Client: I want to improve a nanobody against a polyhydroxyalkanoic acid system protein from Pseudomonadales, whose sequence may be one domain of a longer protein.
Target: MSSIRIEREHSLGLEAARGKAEAIAARLASDFGVSSQWAGDDLELSHSAANGRIQVEEDRVRIELKLGLMLAAMKAPIQAKIERSLEKALGQA
Starting nanobody: QVQLVESGGGLVQAGGSLRLSCAASGSILSRSPSGWYRQAPGKQRELVAAILPSGIIGYADSVKGRFTLSRDNAKNTVYLQMNSLKPEDTAVYYCNVAYRRQYWGQGTQVTVSS

The predicted pose of the binder on its target:
């Protein structure tokens, strides 16, 4: 129903970007309670109120999160926090 | 198993106030999104307010400025302070915690007379 989709380019390369994805997932666990697990270069995000993934490529990172009803009401602040975390992780701050 | 015990509902005149409480078994509120839904007769259940582990709070537009959600992690309890109540706030209010699965309280009736 409600979805967050964010994409950012980077020049870190795959290995470094995977490390940044782990940092983002750790903040999401702390802020929202999600858990994460790697499946190839996708870091799968799980929660009873949301699910999604952080897809890592050589030159970009994509974040997709489908929000259940409870979290959909807070989509804007959730998306803003994820965008801020991604910008910091990719070195744009 | 997570158990949720709601209290604080009742009958109140328009313009009045009520405070709902939801006590959860175990220390789950600090790690799980939680909040309140309501369902009026013949209507679908709708979100009223929710709080994230981070402390971010969201409100339905219809209650912003009138309702305040808070959480006491030490008591494992969430509260909904409802002010300036209107007849359209009449509903059964349900506590919800999104942990490993969705847990629901039994519901507490709030009736606002004009």
């Amino acid at each position: 129903m409600s979805s967050i989709r964010i994409e950012r380019e980077h020049s870190l390369g795959l290995e470094a970007a995977r490390g940044k994805a782990e940092a983002i997932a750790a903040r999401l666990a702390s802020d929202f309670g999600v858990s994460s697990q790697w499946a190839g270069d996708d870091l799968e995000l799980s929660h009873s109120a949301a699910n999604g993934r952080i897809q890592v490529e050589e030159d970009r990172v994509r974040i997709e999160l489908k929000l259940g009803l409870m979290l959909a009401a807070m989509k804007a602040p959730i998306q803003a926090k994820i965008e801020r975390s991604l910008e910091k992780a990719l070195g744009q701050a | 198993q997570v158990q949720l015990v709601e209290s604080g509902g009742g009958l109140v005149q328009a313009g009045g106030s009520l405070r709902l409480s939801c006590a959860a078994s175990g220390s789950i509120l600090s790690r799980s999104p939680s909040g309140w839904y309501r369902q009026a007769p013949g209507k679908q259940r709708e979100l009223v307010a929710a709080i994230l582990p981070s402390g971010i709070i969201g409100y339905a537009d219809s209650v912003k400025g009138r309702f305040t959600l808070s959480r006491d992690n030490a008591k494992n309890t969430v509260y909904l302070q409802m002010n300036s109540l209107k007849p359209e706030d009449t509903a059964v209010y349900y506590c919800n915690v999104a942990y490993r699965r969705q847990y629901w309280g039994q519901g507490t009736q709030v009736t606002v007379s004009s």
Numbers count straight along each chain, not by an antibody scheme. Where does the nanobody sit?

Consultant: Everything here, structures and rankings alike, comes from computer prediction; no laboratory test stands behind it. In the model, the nanobody covers two helical stretches of the target, around Asp31 to Phe32 and Leu69 to Lys81, plus the strand and loop residues near His47 and Ser48. CDR2 does much of the greasy work: Leu52 lies against target Phe32, Met74 and Ile78, while Ile56 meets Pro77. CDR1 adds Pro33, against His47 and Leu71. CDR3 supplies hydrogen bonds to His47 and Ser48. The starting nanobody is the first lead.

Client: Begin with S34T in CDR1. How is the predicted favourability of binding affected?

Consultant: Ser34 makes only marginal contact with target Met70. Predicted binding is essentially unaffected, so the starting design remains the current lead. Thr34 has the same slight contact. Elsewhere, Leu52 gains target Leu71, while the Tyr37 side chain loses its hydrogen bond to the backbone of Met70. One extra methyl group at a marginal position probably matters little.

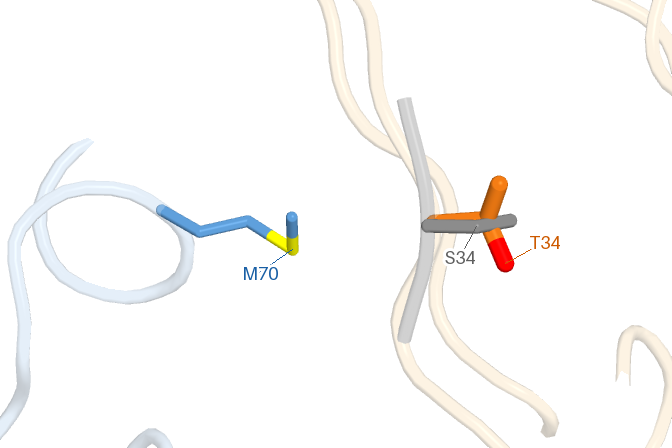
S34T in close-up, with the old side chain gray, the new one orange and target residue Met70 blue. These views use one predicted model apiece and draw its polar contacts as dashes; some don't hold up in repeat predictions, and the text doesn't count them.

Client: Next, A50D in CDR2. Would swapping the current lead for this variant improve our predicted hit?

Consultant: Ala50 rests against target Met70. No, the model expects a large setback, and the lead stays. Asp50 has no reliable predicted placement, so its new contacts can't be read. Aspartate is both larger than alanine and charged, a likely poor match for the greasy side chain of Met70.

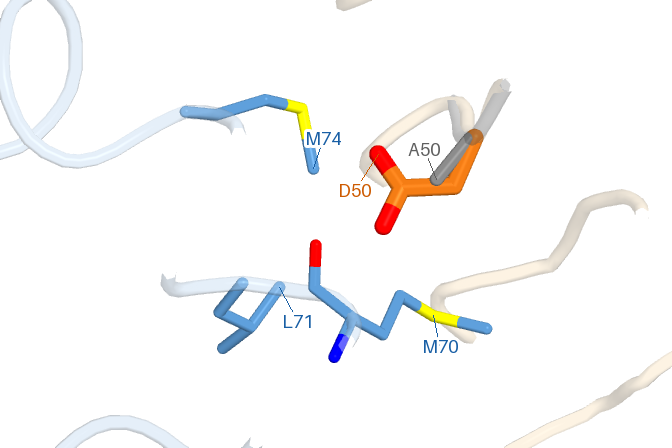
A50D laid onto the earlier design's pose, with target residues Met70, Leu71 and Met74.

Client: What about L52V, also in CDR2? How should it be ranked against the current lead in predicted binding?

Consultant: Leu52 touches target Phe32, Met74 and Ile78. The variant ranks above the reference, a plain predicted gain, and becomes the current lead. Val52 keeps Phe32 and Met74 but gives up Ile78, so the contact list alone doesn't explain the gain. Perhaps the smaller, still hydrophobic side chain simply fits better.

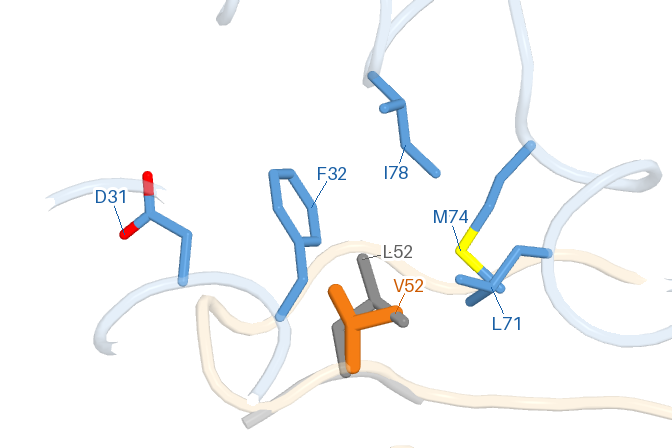
L52V in close-up, with target residues Asp31, Phe32, Leu71, Met74 and Ile78.

Client: Now I51Y, next door to that valine. Is the variant predicted to be a stronger binder than the current lead, or a weaker one?

Consultant: Ile51 only grazes target Met74. The prediction is a weaker binder, so the L52V design stays in front. Tyr51 grazes Met74 just as lightly, and Ala98 in CDR3 even gains contact with Met70. The contacts don't account for the loss; the larger aromatic side chain may be awkward to accommodate.

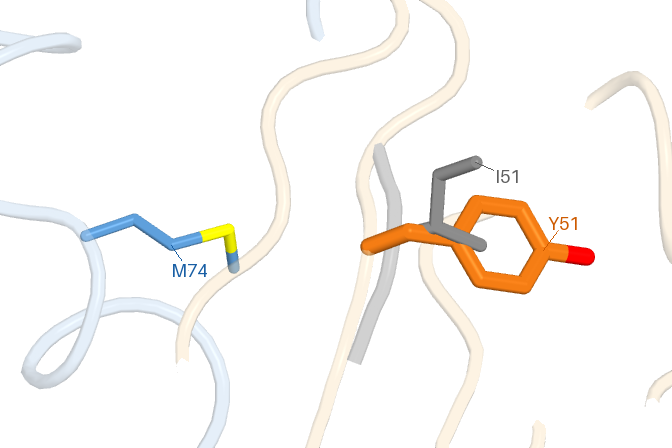
I51Y in close-up, with target residue Met74.

Client: Consider three swaps together: R31H/G35R/A98M, two in CDR1 and one in CDR3. True or false: the variant is predicted to bind less tightly than the current lead?

Consultant: Arg31 has slight contact with target Gly33, Gly35 has slight contact with Met70, and the backbone of Ala98 hydrogen-bonds to His47. True, and by a wide predicted margin; the lead is unchanged. None of the three new residues is placed with confidence. Arginine and methionine are much larger than the glycine and alanine they replace, which may contribute, but nothing here separates the three swaps.

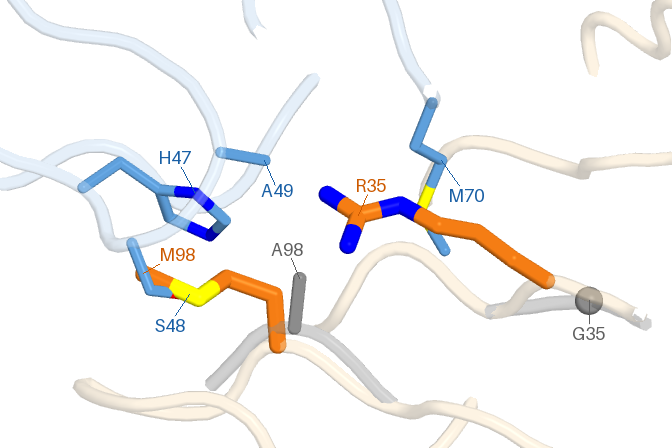
G35R and A98M laid onto the earlier design's pose, with target residues His47, Ser48, Ala49 and Met70.

Client: Then I56Y in CDR2. How would it change the predicted interaction?

Consultant: In the current lead, Ile56 touches target Phe32, Met74 and Pro77. The swap is predicted to weaken the interaction greatly, so it isn't carried forward. Tyr56 keeps only Pro77. Tyrosine is bulkier and more polar than isoleucine, and probably can't replace its hydrophobic contacts here.

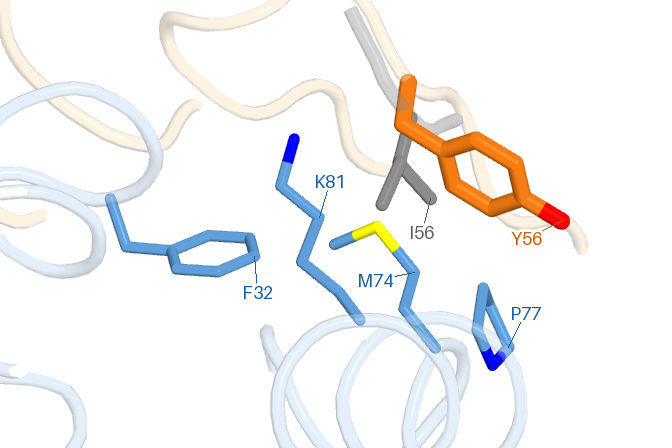
I56Y in close-up, with target residues Phe32, Met74, Pro77 and Lys81.

Client: Back to position 50, this time with A50F. What happens to the predicted favourability of binding?

Consultant: The residue being replaced is still the small alanine beside target Met70. Favourability goes down sharply in the prediction, and the lead holds. Phe50 isn't confidently placed. Phenylalanine is hydrophobic, so charge can't be the complaint this time; lack of room is an inference that fits both Asp50 and Phe50.

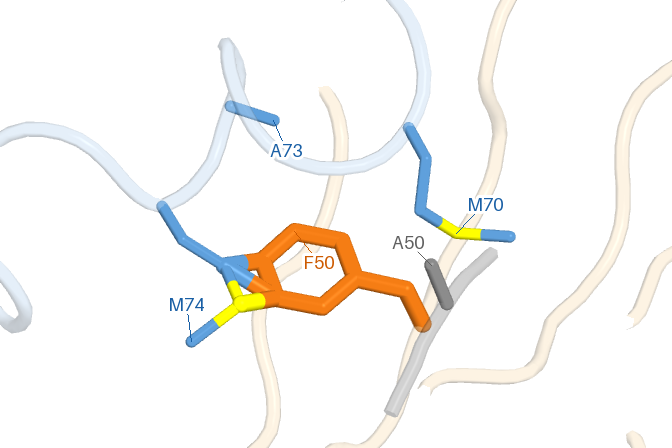
A50F in close-up, with target residues Met70, Ala73 and Met74.

Client: And I56W? Would it improve the predicted hit over the current lead?

Consultant: It would replace the same isoleucine that meets target Phe32, Met74 and Pro77. No, a severe predicted setback, with no change of lead. Trp56 retains Pro77 alone. Ala98 gains target Ala49, but Ala50 loses Met70. As with tyrosine, the likely problem is a large ring where a compact side chain fits.

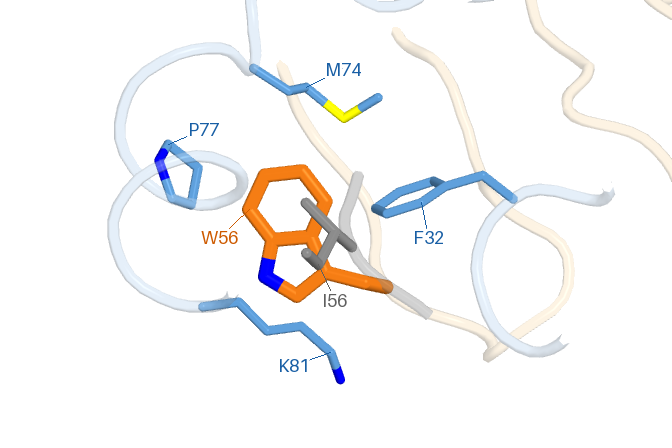
I56W in close-up, with target residues Phe32, Met74, Pro77 and Lys81.

Client: Take a pair: G58V/Y99D, in CDR2 and CDR3. Where does the model rank the variant against the current lead?

Consultant: Gly58 has marginal contact with target Ala73 and Met74; the backbone of Tyr99 hydrogen-bonds to Ser48. The variant ranks below the reference, so the lead stays. Yet Val58 now sits firmly against Ala73 and Met74, and Asp99 keeps its backbone bond to Ser48 while adding a backbone-to-backbone one. Pro33 gains Phe32 and Gln102 gains Ser48, but Leu47 loses Met70 and Ile56 loses Met74. Those two lost hydrophobic contacts may matter, though the pair can't be untangled.

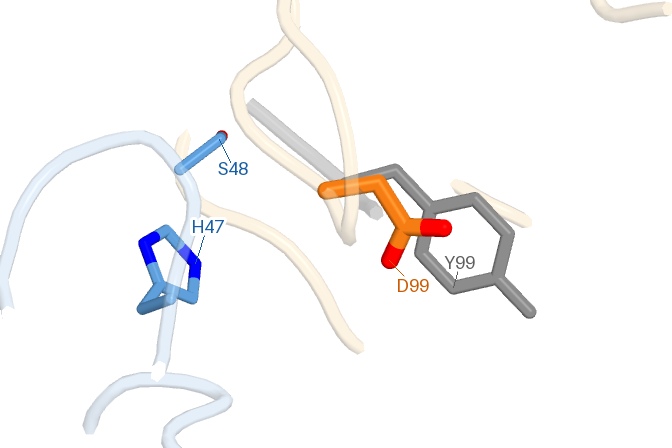
Y99D in close-up, with target residues His47 and Ser48.

Client: Let's revisit position 51 with I51F. Stronger or weaker than the current lead, by prediction?

Consultant: Ile51 has only that light contact with target Met74. Weaker, says the prediction, and the lead is kept. Phe51 touches Met74 no more than before, while Ile56 gains Ile78. Again the contacts don't explain the loss. Since phenylalanine lacks tyrosine's hydroxyl, size is the more plausible shared cause.

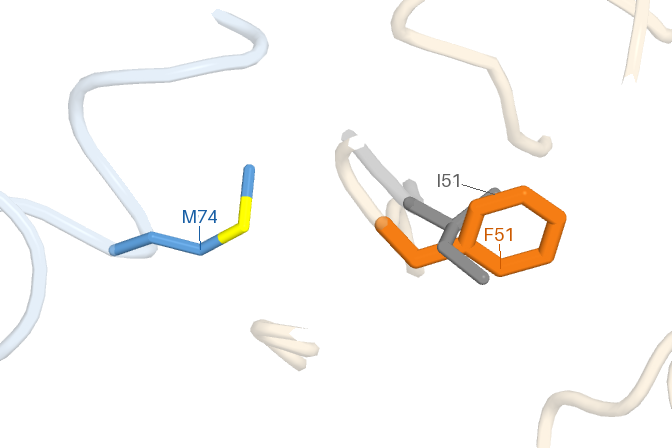
I51F in close-up, with target residue Met74.

Client: Another pair: S54T/N96V, in CDR2 and CDR3. True or false: it's predicted to bind less tightly than the current lead?

Consultant: Ser54 lies against target Asp31 and shares a backbone-to-backbone hydrogen bond with it; Asn96 touches Met70. True, and the predicted drop is large, so neither swap is adopted. Thr54 still touches Asp31 but loses the backbone bond. Val96 keeps Met70, while the Gln102 side chain loses its hydrogen bond to the backbone of Ser48. The lost hydrogen bonds are a reasonable suspect, but the blame can't be divided between the swaps.

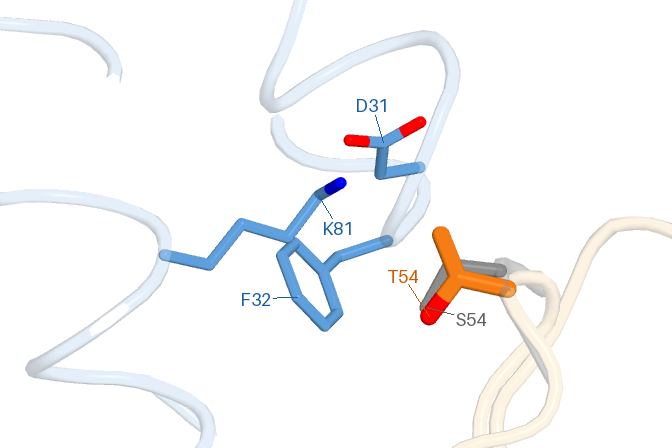
S54T in close-up, with target residues Asp31, Phe32 and Lys81.

Client: Try S54A alone. How would that change the predicted interaction with the target?

Consultant: Ser54 has the same contact and backbone bond with target Asp31. The swap is predicted to strengthen the interaction, a plain gain, and L52V/S54A is now the current lead. Ala54 keeps both links to Asp31 and adds contact with Lys81; Ile56 also gains Ile78. The serine side chain made no predicted hydrogen bond to the target, so losing its hydroxyl probably costs little.

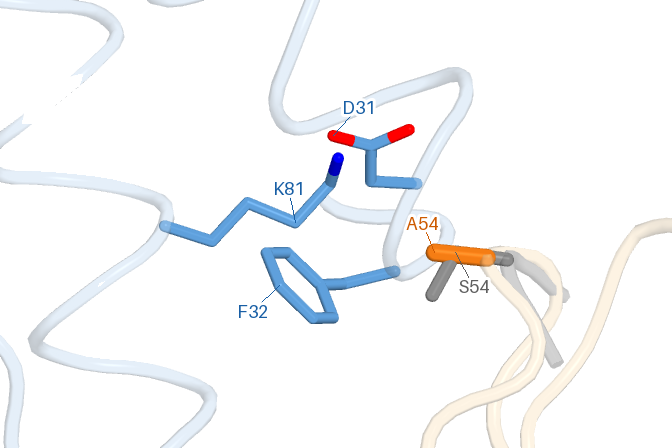
S54A in close-up, with target residues Asp31, Phe32 and Lys81.

Client: Now I56Y/I57Y/Q102W, two swaps in CDR2 and one in CDR3. Does predicted favourability go up or down?

Consultant: Ile56 now touches target Phe32, Met74, Pro77 and Ile78. Ile57 grazes Met74, and the Gln102 side chain hydrogen-bonds to the backbone of Ser48. Favourability goes down, by a large predicted amount, and the lead stands. None of the three aromatic residues is confidently placed. I56Y was already harmful alone in an earlier lead, so it probably contributes; the other two remain unresolved.

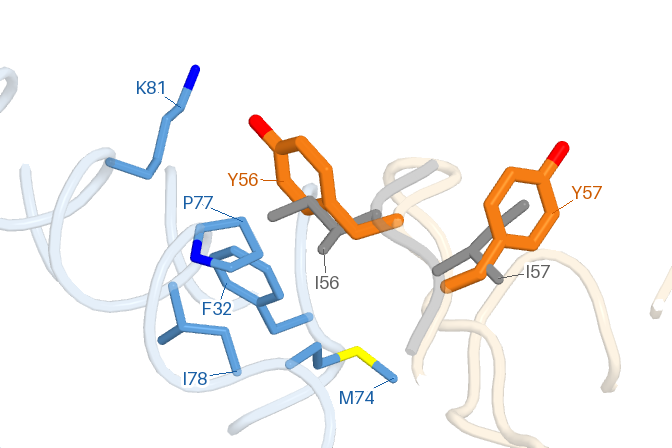
I56Y and I57Y in close-up, with target residues Phe32, Met74, Pro77, Ile78 and Lys81.

Client: Turn to P33N/R100Q, in CDR1 and CDR3. Would this variant be a predicted improvement on the current lead?

Consultant: Pro33 rests against target His47 and Leu71, while Arg100 has slight contact with Ser48. No, a predicted setback, so both original residues stay. The Asn33 side chain does gain hydrogen bonds to the backbone of Phe32 and to His47, and it touches His47 and Met70. Gln100 still only grazes Ser48. Ile56 trades Ile78 for Lys81, and CDR3 loses two hydrogen bonds: Ala98 to His47 and Gln102 to Ser48. Those losses may cancel what asparagine gains.

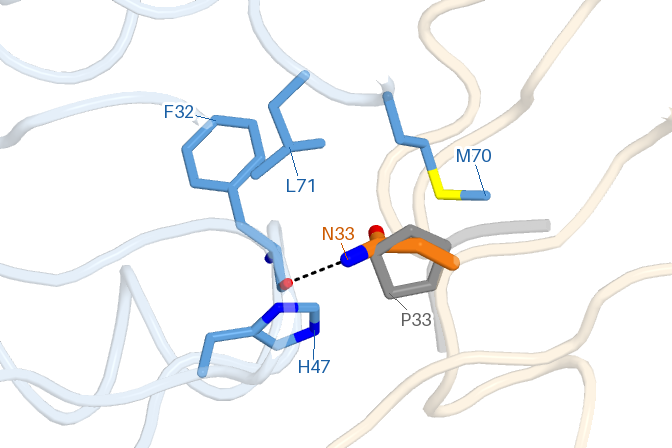
P33N in close-up, with target residues Phe32, His47, Met70 and Leu71.

Client: And I56R/G58N, both in CDR2? How does it rank against the current lead?

Consultant: Ile56 has its four hydrophobic neighbours on the target, Phe32, Met74, Pro77 and Ile78; Gly58 lightly meets Ala73 and Met74. The variant ranks far below the reference in the prediction, and the lead is untouched. Neither new residue is reliably placed. A long, charged arginine is a poor match for that greasy patch, though the asparagine may share the blame.

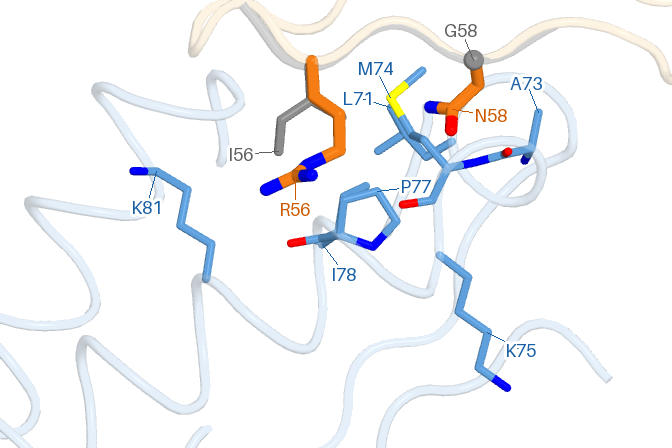
I56R and G58N laid onto the earlier design's pose, with target residues Leu71, Ala73, Met74, Lys75, Pro77, Ile78 and Lys81.

Client: Suppose P33N and R100Q return with a third swap: P33N/Y99P/R100Q. Stronger or weaker than the current lead?

Consultant: Pro33 and Arg100 have the contacts just described, and the backbone of Tyr99 hydrogen-bonds to target Ser48. A stronger binder, by prediction, and the new current lead. Asn33 again bonds to His47 and the backbone of Phe32. Pro99's backbone bonds to His47. The Gln100 side chain now hydrogen-bonds to Ser35 and to the backbones of Gly33 and Ser46; its own backbone bonds to Ser48, and it touches His47. Only the Gln102 bond to Ser48 is lost. Y99P is the sole difference from the losing pair, so it tips the balance in this setting, perhaps because rigid proline favours a better loop shape.

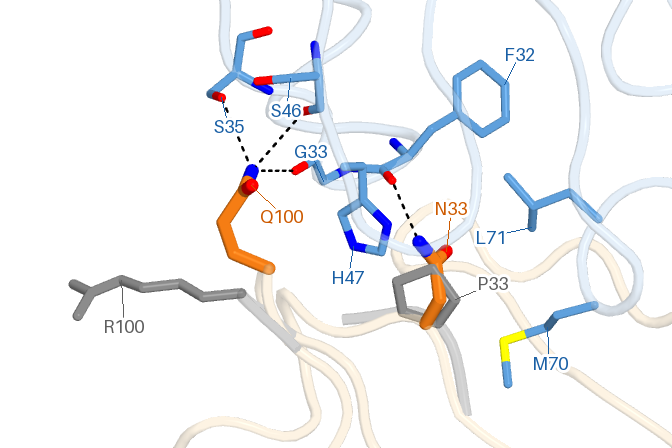
P33N and R100Q in close-up, with target residues Phe32, Gly33, Ser35, Ser46, His47, Met70 and Leu71.

Client: Now A50G/I57V in CDR2. True or false: it's predicted to bind less tightly than the current lead?

Consultant: Ala50 rests against target Met70, and Ile57 grazes Met74. False; tighter binding is predicted, and this variant becomes the current lead. Gly50 touches Met70 and Met74 only lightly, and Val57 still grazes Met74. Asn33 and Val52 both gain Leu71, while Asn96 loses Met70. Trimming two side chains may let their neighbours settle closer, but the gain belongs to the pair.

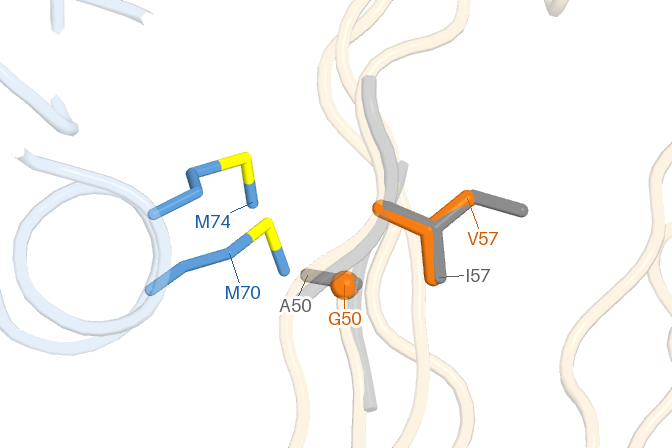
A50G and I57V in close-up, with target residues Met70 and Met74.

Client: What of G58S, alone? How would it change the predicted interaction?

Consultant: Gly58 has light contact with target Ala73 and Met74. It is predicted to weaken the interaction, so glycine stays. Ser58 actually gains a side-chain hydrogen bond to the backbone of Ala73 and fuller contact with both residues. But Asn33 and Val52 lose Leu71, and Ile56 loses Ile78. The local gain probably doesn't repay those lost contacts.

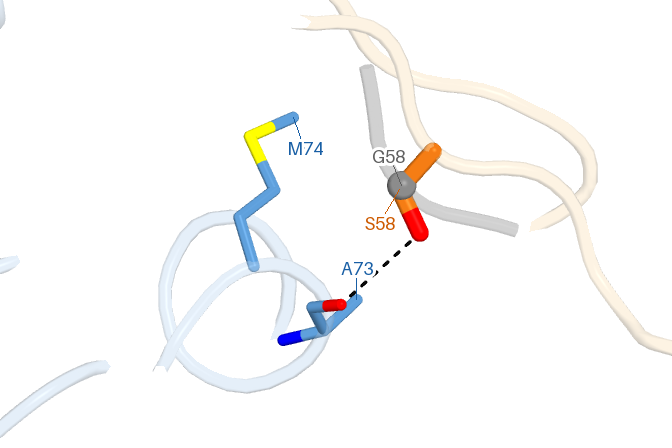
G58S in close-up, with target residues Ala73 and Met74.

Client: Finally, N33P/V52T/Q100E, across all three CDRs. What does it do to predicted favourability?

Consultant: Asn33 bonds to target His47 and the backbone of Phe32, and touches Leu71. Val52 meets Phe32, Leu71 and Met74. Gln100 holds its hydrogen-bond network around Gly33, Ser35, Ser46 and Ser48. Favourability goes down steeply in the prediction, and the lead is retained. Pro33 touches Phe32, His47 and Leu71 but has no hydrogen bonds. Thr52 loses Leu71, and Glu100 merely grazes Ser48. Asn96 regains Met70 and Pro99's backbone bonds to Ser48, while Tyr37 loses Met70. Losing so many polar links is the likeliest cause, though the three swaps can't be separated.

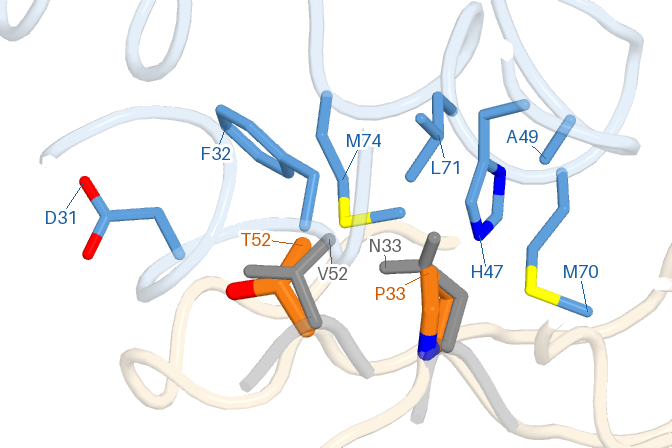
N33P and V52T in close-up, with target residues Asp31, Phe32, His47, Ala49, Met70, Leu71 and Met74.

Client: So which design finishes on top, and what does it contain?

Consultant: The A50G/I57V variant. Relative to the start it carries P33N, A50G, L52V, S54A, I57V, Y99P and R100Q, and its predicted binding is far better.
Final nanobody: QVQLVESGGGLVQAGGSLRLSCAASGSILSRSNSGWYRQAPGKQRELVAGIVPAGIVGYADSVKGRFTLSRDNAKNTVYLQMNSLKPEDTAVYYCNVAPQRQYWGQGTQVTVSS

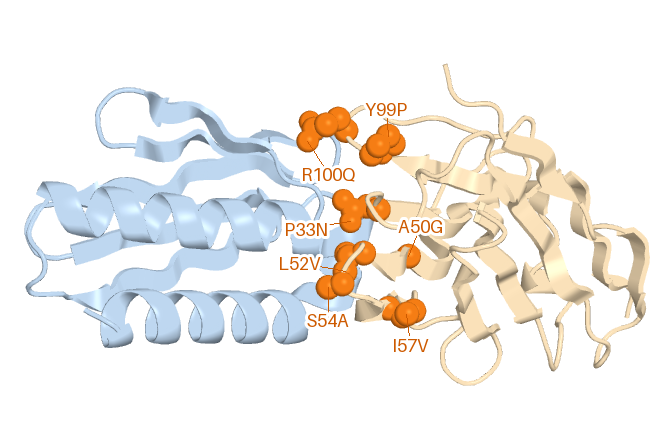
The whole final complex, with the target pale blue, the binder pale orange and the side chains that differ from the start shown as orange spheres.

Client: What does this target want from a binder?

Consultant: The predictions favor a compact, greasy CDR2 against target Phe32, Met74, Pro77 and Ile78. Keep isoleucine at 56: tyrosine and tryptophan each fail badly alone, and arginine fails in a pair. Valine beats leucine at 52; threonine there appears only in a losing trio. Position 50 wants something tiny, since aspartate and phenylalanine both fail, while glycine succeeds alongside I57V. Avoid aromatics at 51. Keep glycine at 58: serine alone is worse, and valine and asparagine appear only in losing pairs. Alanine beats serine at 54, beside Asp31.

Around His47 and Ser48, the predictions favor neutral polar side chains that can hydrogen-bond: asparagine at 33 and glutamine at 100, with proline at 99. Treat these as a set, because without the proline the other two lose. Glutamate at 100 is best avoided, though it was only seen in company. Above all, count contacts with caution: several variants gain some and still rank lower.